The starting design was an antibody Fv set against a DNA-binding helix-turn-helix protein.

Target: MCETDLQMPNLGLRIKTQLVAHGYTQKDAAGVLGISEATLSNKITGKIKFRAEEIASLAYWLGVPSDGLLGLKPLEVA

Starting design: VH: QVQLQESGPGLVKPSETLSLTCTVSGFSVSDYSLHWVRQAPGKGLEWLGVIYTDGDTYYNTPFTSRLTISVDTSKNQFSLKLSSVTAADTAVYYCARLGGGAIDHWGQGTLVTVSS VL: EIVLTQSPDFQSVTPKEKVTITCRASQSVRKFLHWYQQKPDQSPKLLIKHATELASGIPSRFSGSGSGTDFTLTINSLEAEDAATYYCQQLNDTPFTFGQGTKLEIK

This is the structural model for those sequences.
């Protein structure tokens, strides 16, 4: 089974946009995920992948559905 | 106290590159997303683009091929370059900081005229 | 791209009257809608952020309401210094966009 390590396009951009919209920092997001700021920066830029649990944690913290962060649905709170 | 100030040539010839610098004080350019907005004479505000704290950029659709936003942390400055300008690029250019979820501080603006 | 349409484009108003300005988004921007005031020959100034939050130093006669697609800026007892152009802006999604502006003048 070929595993793809590619993130969905624009995931990092959507996360940054939500941080900016909320007035949060990347430091705040790294704290939520329990990772370093350097590791988060690498995930946001696509150098390393987000884990599914990390996407779910960010979605919960930002008040949006995971599909919204992934770009599969509009960023709306249900 | 937070301040932003635009600087650069007020007159640029068509087809050349418009280049502006924003010098900031009261905060570090590395701590906030930084934006450029322009306003053609007698017209509304037009968002040009952003540089995020990680150095990544996003440009408004009409400008994706012509616009470069960059930061110089050692000088506490960020800049705008817009290539291949025409008279339609004549505007007041504002640099801006986004804090607390909105643009909370604006530069004073600088008029750039594109004319032969 | 999210288009913001303000209404009216222009309004001439009497001091001490209540003024309302609307901003309609082409798709939901949730609460991520901000209002700015720009006086002649000045930079814009933040009035309201996140649809309803009064910015620091802004008089309480200004208020904002709405969410999703329909937003209102209200000035409760207009003062002469409120003559300006008012812009809404969304930060829900890139590209970030402004409304076309509403110019208020004093009669």
């Amino acid at each position: 089974m070929c595993e793809t390590d590619l993130q969905m396009p624009n995931l990092g951009l959507r996360i940054k946009t939500q941080l900016v919209a909320h007035g949060y920092t990347q430091k705040d997001a790294a704290g939520v995920l329990g990772i370093s700021e350097a590791t988060l920066s690498n995930k946001i830029t696509g150098k390393i992948k987000f884990r599914a649990e990390e996407i779910a944690s960010l979605a919960y913290w930002l008040g949006v559905p995971s599909d919204g962060l992934l770009g599969l649905k509009p960023l709306e709170v249900a | 106290q937070v301040q932003l100030q635009e600087s650069g040539p007020g007159l640029v010839k068509p087809s050349e590159t418009l280049s502006l610098t924003c010098t900031v004080s009261g905060f570090s350019v590395s701590d906030y997303s930084l934006h450029w907005v322009r306003q053609a004479p007698g017209k509304g505000l037009e968002w040009l683009g952003v540089i995020y704290t990680d150095g990544d950029t996003y440009y408004n659709t009409p400008f994706t091929s012509r616009l470069t936003i960059s930061v110089d942390t050692s000088k506490n400055q960020f800049s705008l370059k817009l290539s291949s300008v025409t008279a339609a690029d004549t505007a007041v250019y504002y640099c801006a900081r986004l804090g607390g979820g909105a643009i909370d501080h604006w530069g004073q603006g600088t008029l750039v005229t594109v004319s032969s | 791209e999210i288009v913001l349409t303000q209404s009216p484009d222009f309004q001439s108003v009497t001091p001490k009257e209540k003024v309302t300005i609307t901003c309609r988004a082409s798709q939901s921007v949730r609460k991520f809608l901000h209002w700015y005031q720009q006086k002649p020959d000045q930079s814009p100034k933040l009035l309201i952020k996140h649809a309803t939050e009064l910015a620091s130093g802004i008089p309480s006669r200004f208020s904002g309401s709405g969410s999703g697609t329909d937003f209102t800026l209200t000035i409760n007892s207009l003062e002469a210094e409120d003559a300006a152009t008012y812009y809404c802006q969304q930060l829900n999604d890139t590209p970030f966009t402004f409304g076309q502006g509403t110019k208020l003048e004093i009669k």

Residues are numbered sequentially along each chain, without an antibody numbering scheme. The Fv sat mainly on the target helix spanning Leu13 to His22. Heavy Asp54 and Asp56 formed salt bridges with target Lys16, while heavy Tyr52, Tyr58 and Leu98 between them covered target Leu13, Lys16 and Val20. Light Phe96 lay against target Thr17, and light Phe32 against target Ala21 and His22. Light His50 hydrogen-bonded to the target Ala21 backbone, and light Arg30 linked target Gln18 with the target loop around Leu75.

All structures and binding effects here are computed estimates that experiments would have to confirm.

## Heavy Tyr58→Phe and light Thr94→Leu

For this pair of replacements, predicted binding was much higher than for the starting design. Heavy Phe58 kept the tyrosine's contact with target Leu13 and added target Gln7 and Pro9. Light Leu94 rested against target Leu13 and Thr17, which threonine had only grazed. Both replacements removed a hydroxyl near a hydrophobic leucine, a plausible benefit, though neither was tested alone. This variant became the working design.

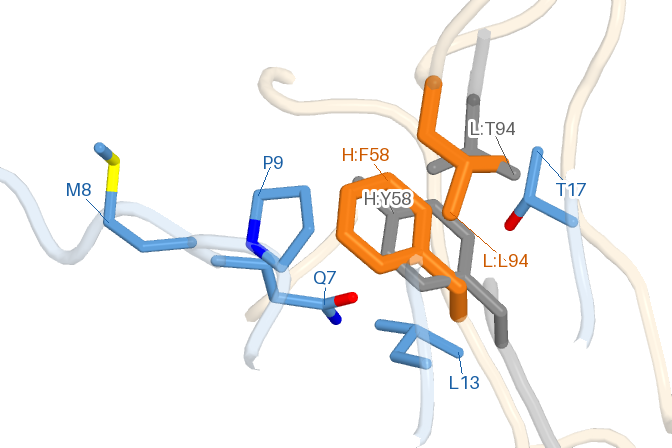
Heavy Tyr58→Phe and light Thr94→Leu, with old side chains in gray, new ones in orange, and target residues including Gln7, Pro9, Leu13 and Thr17 in blue. Each close-up shows one of several predicted models, with close polar atoms joined by dashes; some don't hold up in repeat predictions, and the text doesn't count them.

## Light Leu91→Ala

According to the structural model, light Leu91→Ala greatly decreased binding. This CDR-L3 leucine had only brushed target Thr17 and Ala21, yet the alanine variant could not be placed reliably on the target. Such faint contacts do not explain the loss, though leucine may have supported neighbouring side chains.

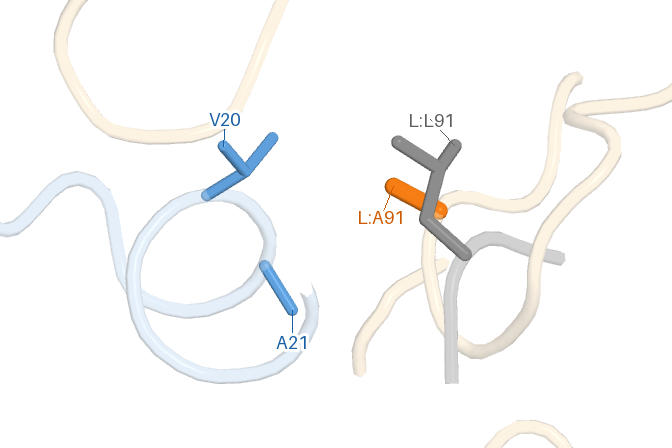
Light Leu91→Ala beside target Val20 and Ala21.

## Heavy Tyr59→Thr

In silico, the heavy Tyr59→Thr variant's affinity was on par with the working design. Tyrosine had touched target Gln7 and made a backbone hydrogen bond to it, whereas threonine held no lasting contact. That interaction appeared dispensable, but the replacement was not kept.

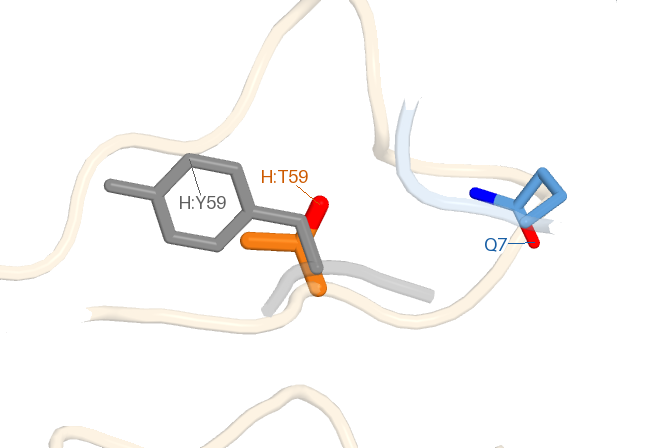
Heavy Tyr59→Thr near target Gln7.

## Heavy Phe58→Tyr and light Arg30→Ile

The computed verdict on this pair was an impaired binder. Restoring heavy Tyr58 kept contact with target Leu13 but gave up target Gln7 and Pro9. Light Ile30 traded arginine's hydrogen bond to target Gln18 for packing against target Glu76 and Val77, while light Asn92 picked up a bond to that glutamine. Either replacement could have caused the decline.

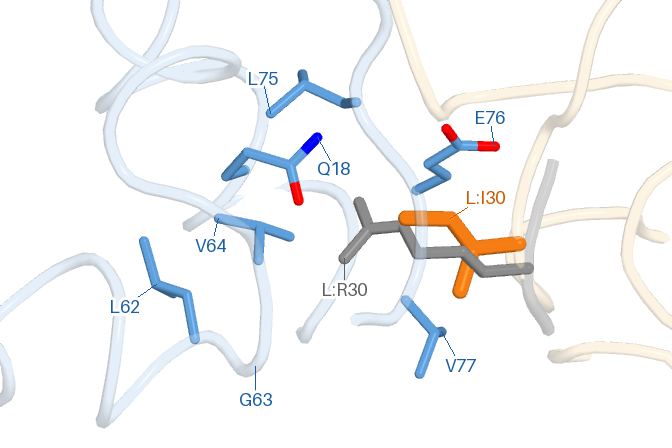
Light Arg30→Ile among target residues including Gln18, Glu76 and Val77.

## Light Gln27→Ile and Phe32→Tyr

This variant was predicted to be a much weaker binder than the working design. Light position 27 made no stable target contact with either side chain. Light Tyr32 kept phenylalanine's packing against target Ala21 and His22 and added a hydrogen bond to the histidine. These contacts do not explain the loss. Burying the hydroxyl may have cost more than its bond repaid, or the isoleucine may have disturbed CDR-L1.

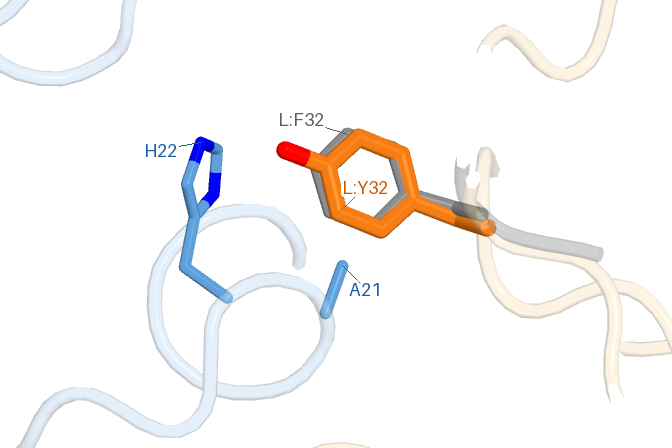
Light Phe32→Tyr beside target Ala21 and His22.

## Light Asn92→Ile

When light Asn92→Ile was introduced into the working design, modelled binding was sharply weakened. The backbone hydrogen bond from this position to target Gln18 survived, but light Arg30 lost its own bond to that residue. Asparagine may have helped organize a polar cluster that a branched, hydrophobic side chain upset.

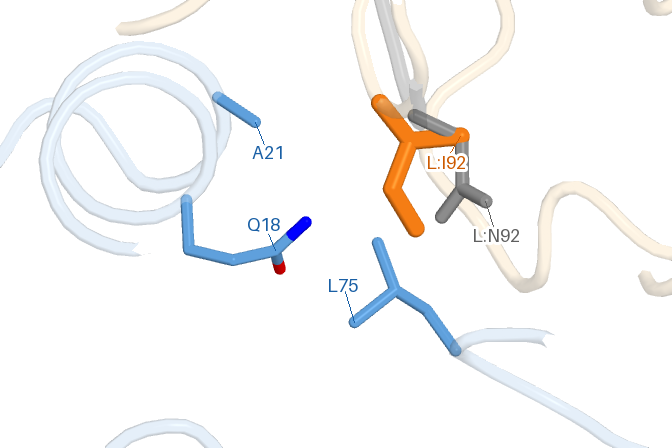
Light Asn92→Ile with target Gln18, Ala21 and Leu75.

## Heavy Tyr52→Phe

For heavy Tyr52→Phe, predicted binding was higher. The CDR-H2 ring still lay across target Leu13, Lys16 and Val20, but lost the hydrogen bond to target Thr17 that tyrosine had made in the working design. Light Phe96 meanwhile gained contact with target Val20. Closer nonpolar packing probably outweighed the bond, since a buried hydroxyl must give up its interactions with water. This variant became the working design.

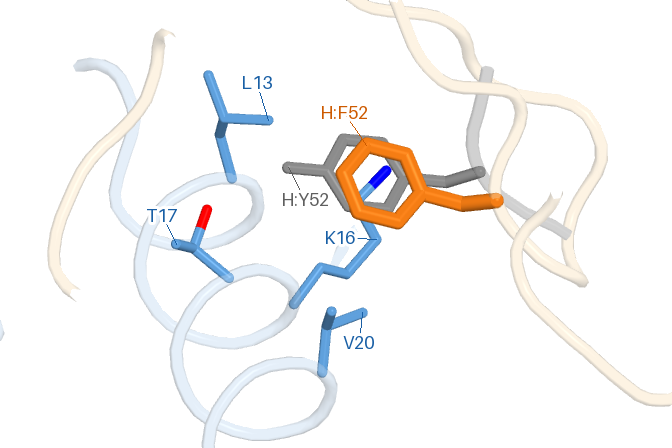
Heavy Tyr52→Phe against target Leu13, Lys16, Thr17 and Val20.

## Heavy Ser33→Asn

In the structural model, heavy Ser33→Asn decreased binding. Both side chains only skimmed target Val20, so the contacts offered no clear cause. A larger polar group may have been awkward beside the valine.

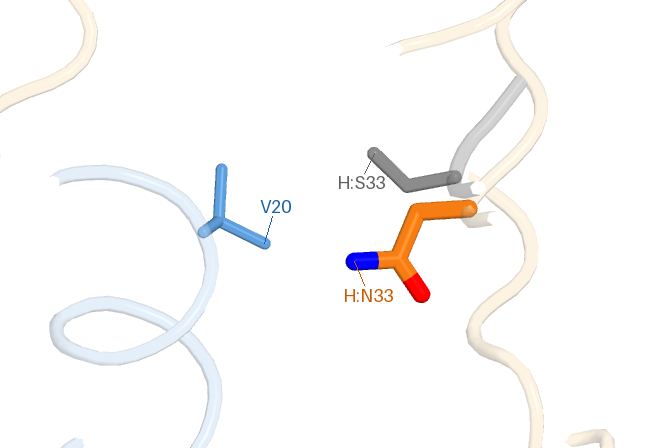
Heavy Ser33→Asn near target Val20.

## Light His50→Leu

In silico, the light His50→Leu variant's affinity declined relative to the working design. The CDR-L2 histidine had hydrogen-bonded to the backbone of target Ala21 and leaned on target His22. Leucine, whose side chain cannot form that bond, scarcely reached the alanine. Losing both interactions likely accounted for the decline.

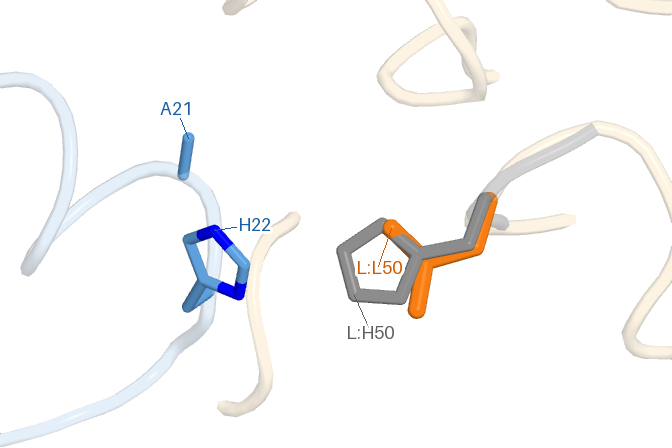
Light His50→Leu beside target Ala21 and His22.

## Light Leu91→Phe

The prediction for light Leu91→Phe was an impaired binder. In the current working design, leucine packed against target Ala21, whereas phenylalanine met target Val20 instead. Together with the alanine result, this suggested that the position needed a particular size and shape as well as hydrophobicity.

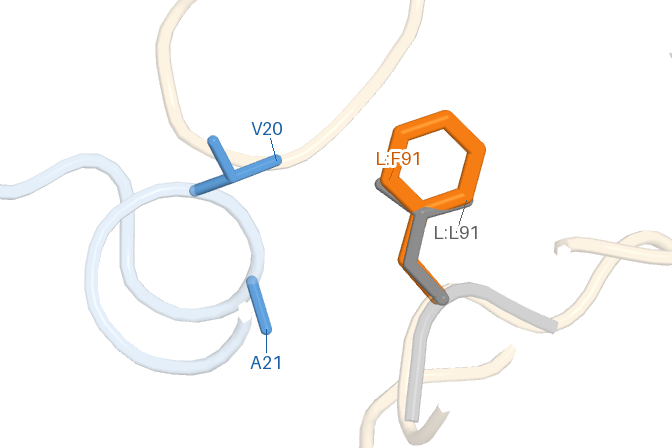
Light Leu91→Phe with target Val20 and Ala21.

## Heavy Gly101→Leu and light Leu91→Thr

This variant was computed to bind far more weakly than the working design. Heavy Gly101, in CDR-H3, had lightly skirted target Val20 through Gly23, and light Leu91 had rested on target Ala21. No dependable placement emerged for the variant. Crowding at the glycine site and lost packing at the leucine site were both plausible, but could not be separated.

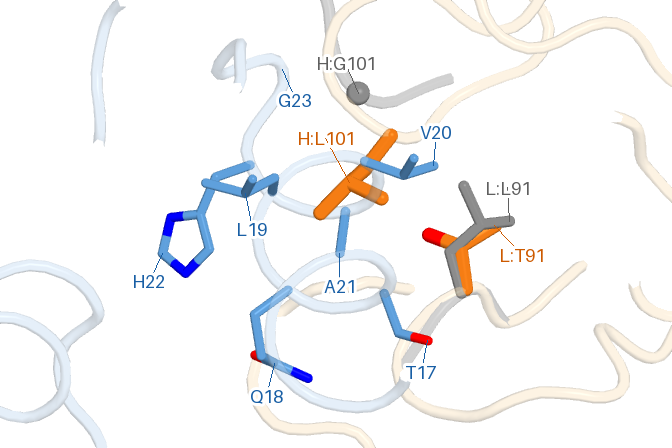
Heavy Gly101→Leu and light Leu91→Thr, laid onto the earlier design's pose beside target Thr17 through Gly23.

## Light Phe32→Glu and Phe96→Ser

When these replacements entered the working design, predicted binding was greatly weakened. Light Phe32 had covered target Ala21 and His22, and light Phe96 had covered target Thr17 and Val20. The variant's position on the target was too uncertain to assign contacts. Exchanging both rings for a charged and a small polar side chain probably stripped away hydrophobic packing, with each one's share unknown.

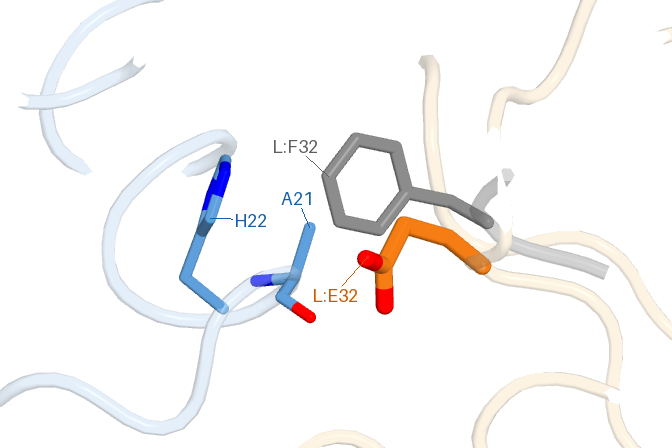
Light Phe32→Glu near target Ala21 and His22.

## Light Ser28→Arg

For light Ser28→Arg, computed binding held steady. Serine had no persistent target contact in the working design, while arginine reached target Glu76. Despite their opposite charges, no salt bridge appeared, and a contact on this loop was perhaps too exposed to add much. Serine stayed.

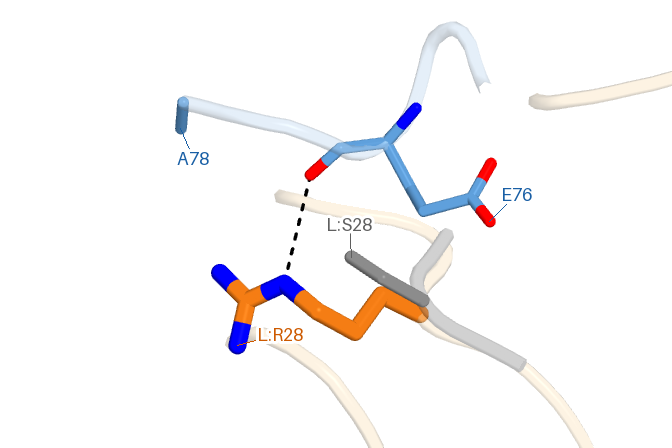
Light Ser28→Arg near target Glu76 and Ala78.

## Heavy Gly101→Ile

According to the model, heavy Gly101→Ile decreased binding severely. Where glycine had grazed the end of the target helix, isoleucine pressed on target His22, and light Phe96 lost its contact with target Val20. The added bulk may have nudged the helix out of place, or CDR-H3 may have needed glycine's backbone flexibility.

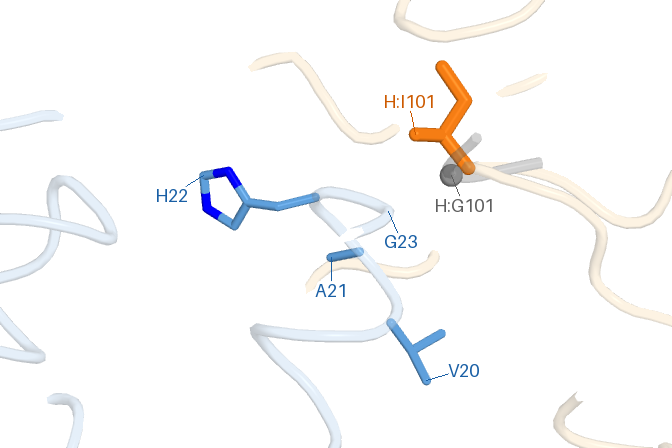
Heavy Gly101→Ile beside target Val20 through Gly23.

## Heavy Ser33→Met

In silico, the heavy Ser33→Met variant's affinity fell far below that of the working design. Methionine packed against target Leu19 and Val20, where serine had hardly met the valine, so extra contact brought no benefit. With asparagine also unfavorable, limited room at this CDR-H1 position was the simplest inference.

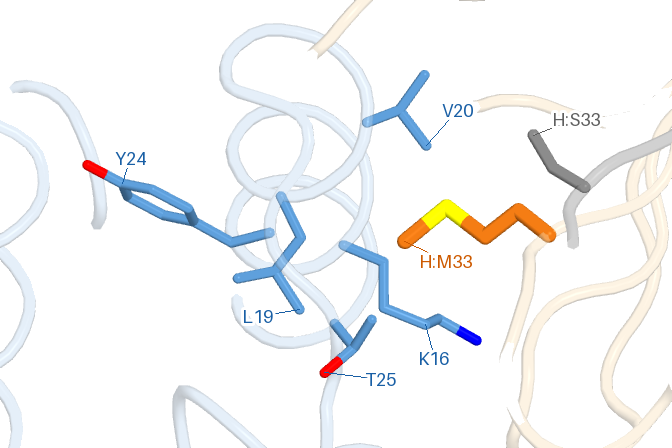
Heavy Ser33→Met among target residues including Lys16, Leu19 and Val20.

## Heavy Gly101→Ile and light Asn92→His

The modelled verdict on this pair was a greatly impaired binder. Here heavy Ile101, like glycine, only brushed target Val20 through Gly23. Light His92 kept the backbone bond to target Gln18 and added contact with target Leu75, while light Arg30 gained a hydrogen bond to the target Leu62 backbone. These contacts do not explain the drop. The isoleucine alone had already produced a large loss, so histidine's own effect remained unclear.

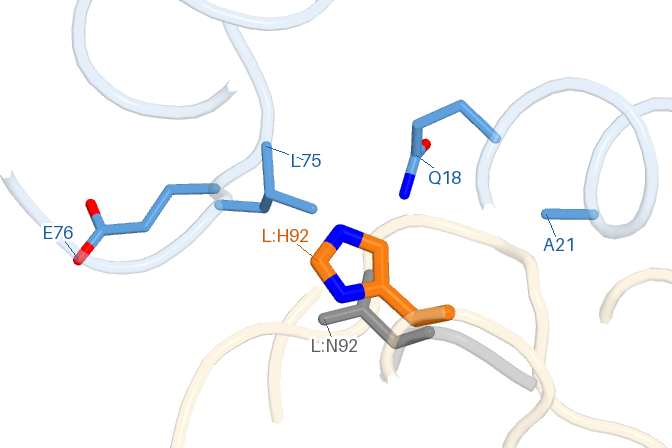
Light Asn92→His with target Gln18, Ala21, Leu75 and Glu76.

## The final design and what the predictions favored

The best design carried heavy Tyr52→Phe, heavy Tyr58→Phe and light Thr94→Leu. It was predicted to bind far better than the start, with a confidently modelled interface.

Final design: VH: QVQLQESGPGLVKPSETLSLTCTVSGFSVSDYSLHWVRQAPGKGLEWLGVIFTDGDTFYNTPFTSRLTISVDTSKNQFSLKLSSVTAADTAVYYCARLGGGAIDHWGQGTLVTVSS VL: EIVLTQSPDFQSVTPKEKVTITCRASQSVRKFLHWYQQKPDQSPKLLIKHATELASGIPSRFSGSGSGTDFTLTINSLEAEDAATYYCQQLNDLPFTFGQGTKLEIK

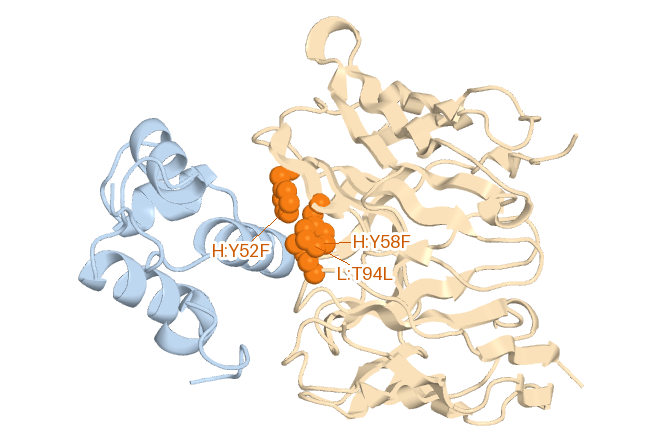
The whole final complex, with the target in pale blue, the binder in pale orange and the side chains that differ from the start as orange spheres.

The predictions favored nonpolar cover for the target helix face formed by Leu13, Thr17, Val20 and Ala21. Phenylalanines at heavy 52 and 58 and light 32 and 96 supplied it, alongside leucines at heavy 98 and light 91 and 94. Heavy Phe52 helped on its own, whereas heavy Phe58 and light Leu94 were supported only as a pair.

Polar partners surrounded this core: light Arg30 and Asn92 for target Gln18, light His50 for the target Ala21 backbone, and heavy Asp54 and Asp56, which were never varied, for target Lys16.

The predictions also favored keeping heavy Ser33 and Gly101 small. They argued against resizing light Leu91, putting aliphatic side chains at light 50 or 92, and assuming that an added contact or hydrogen bond would improve a design.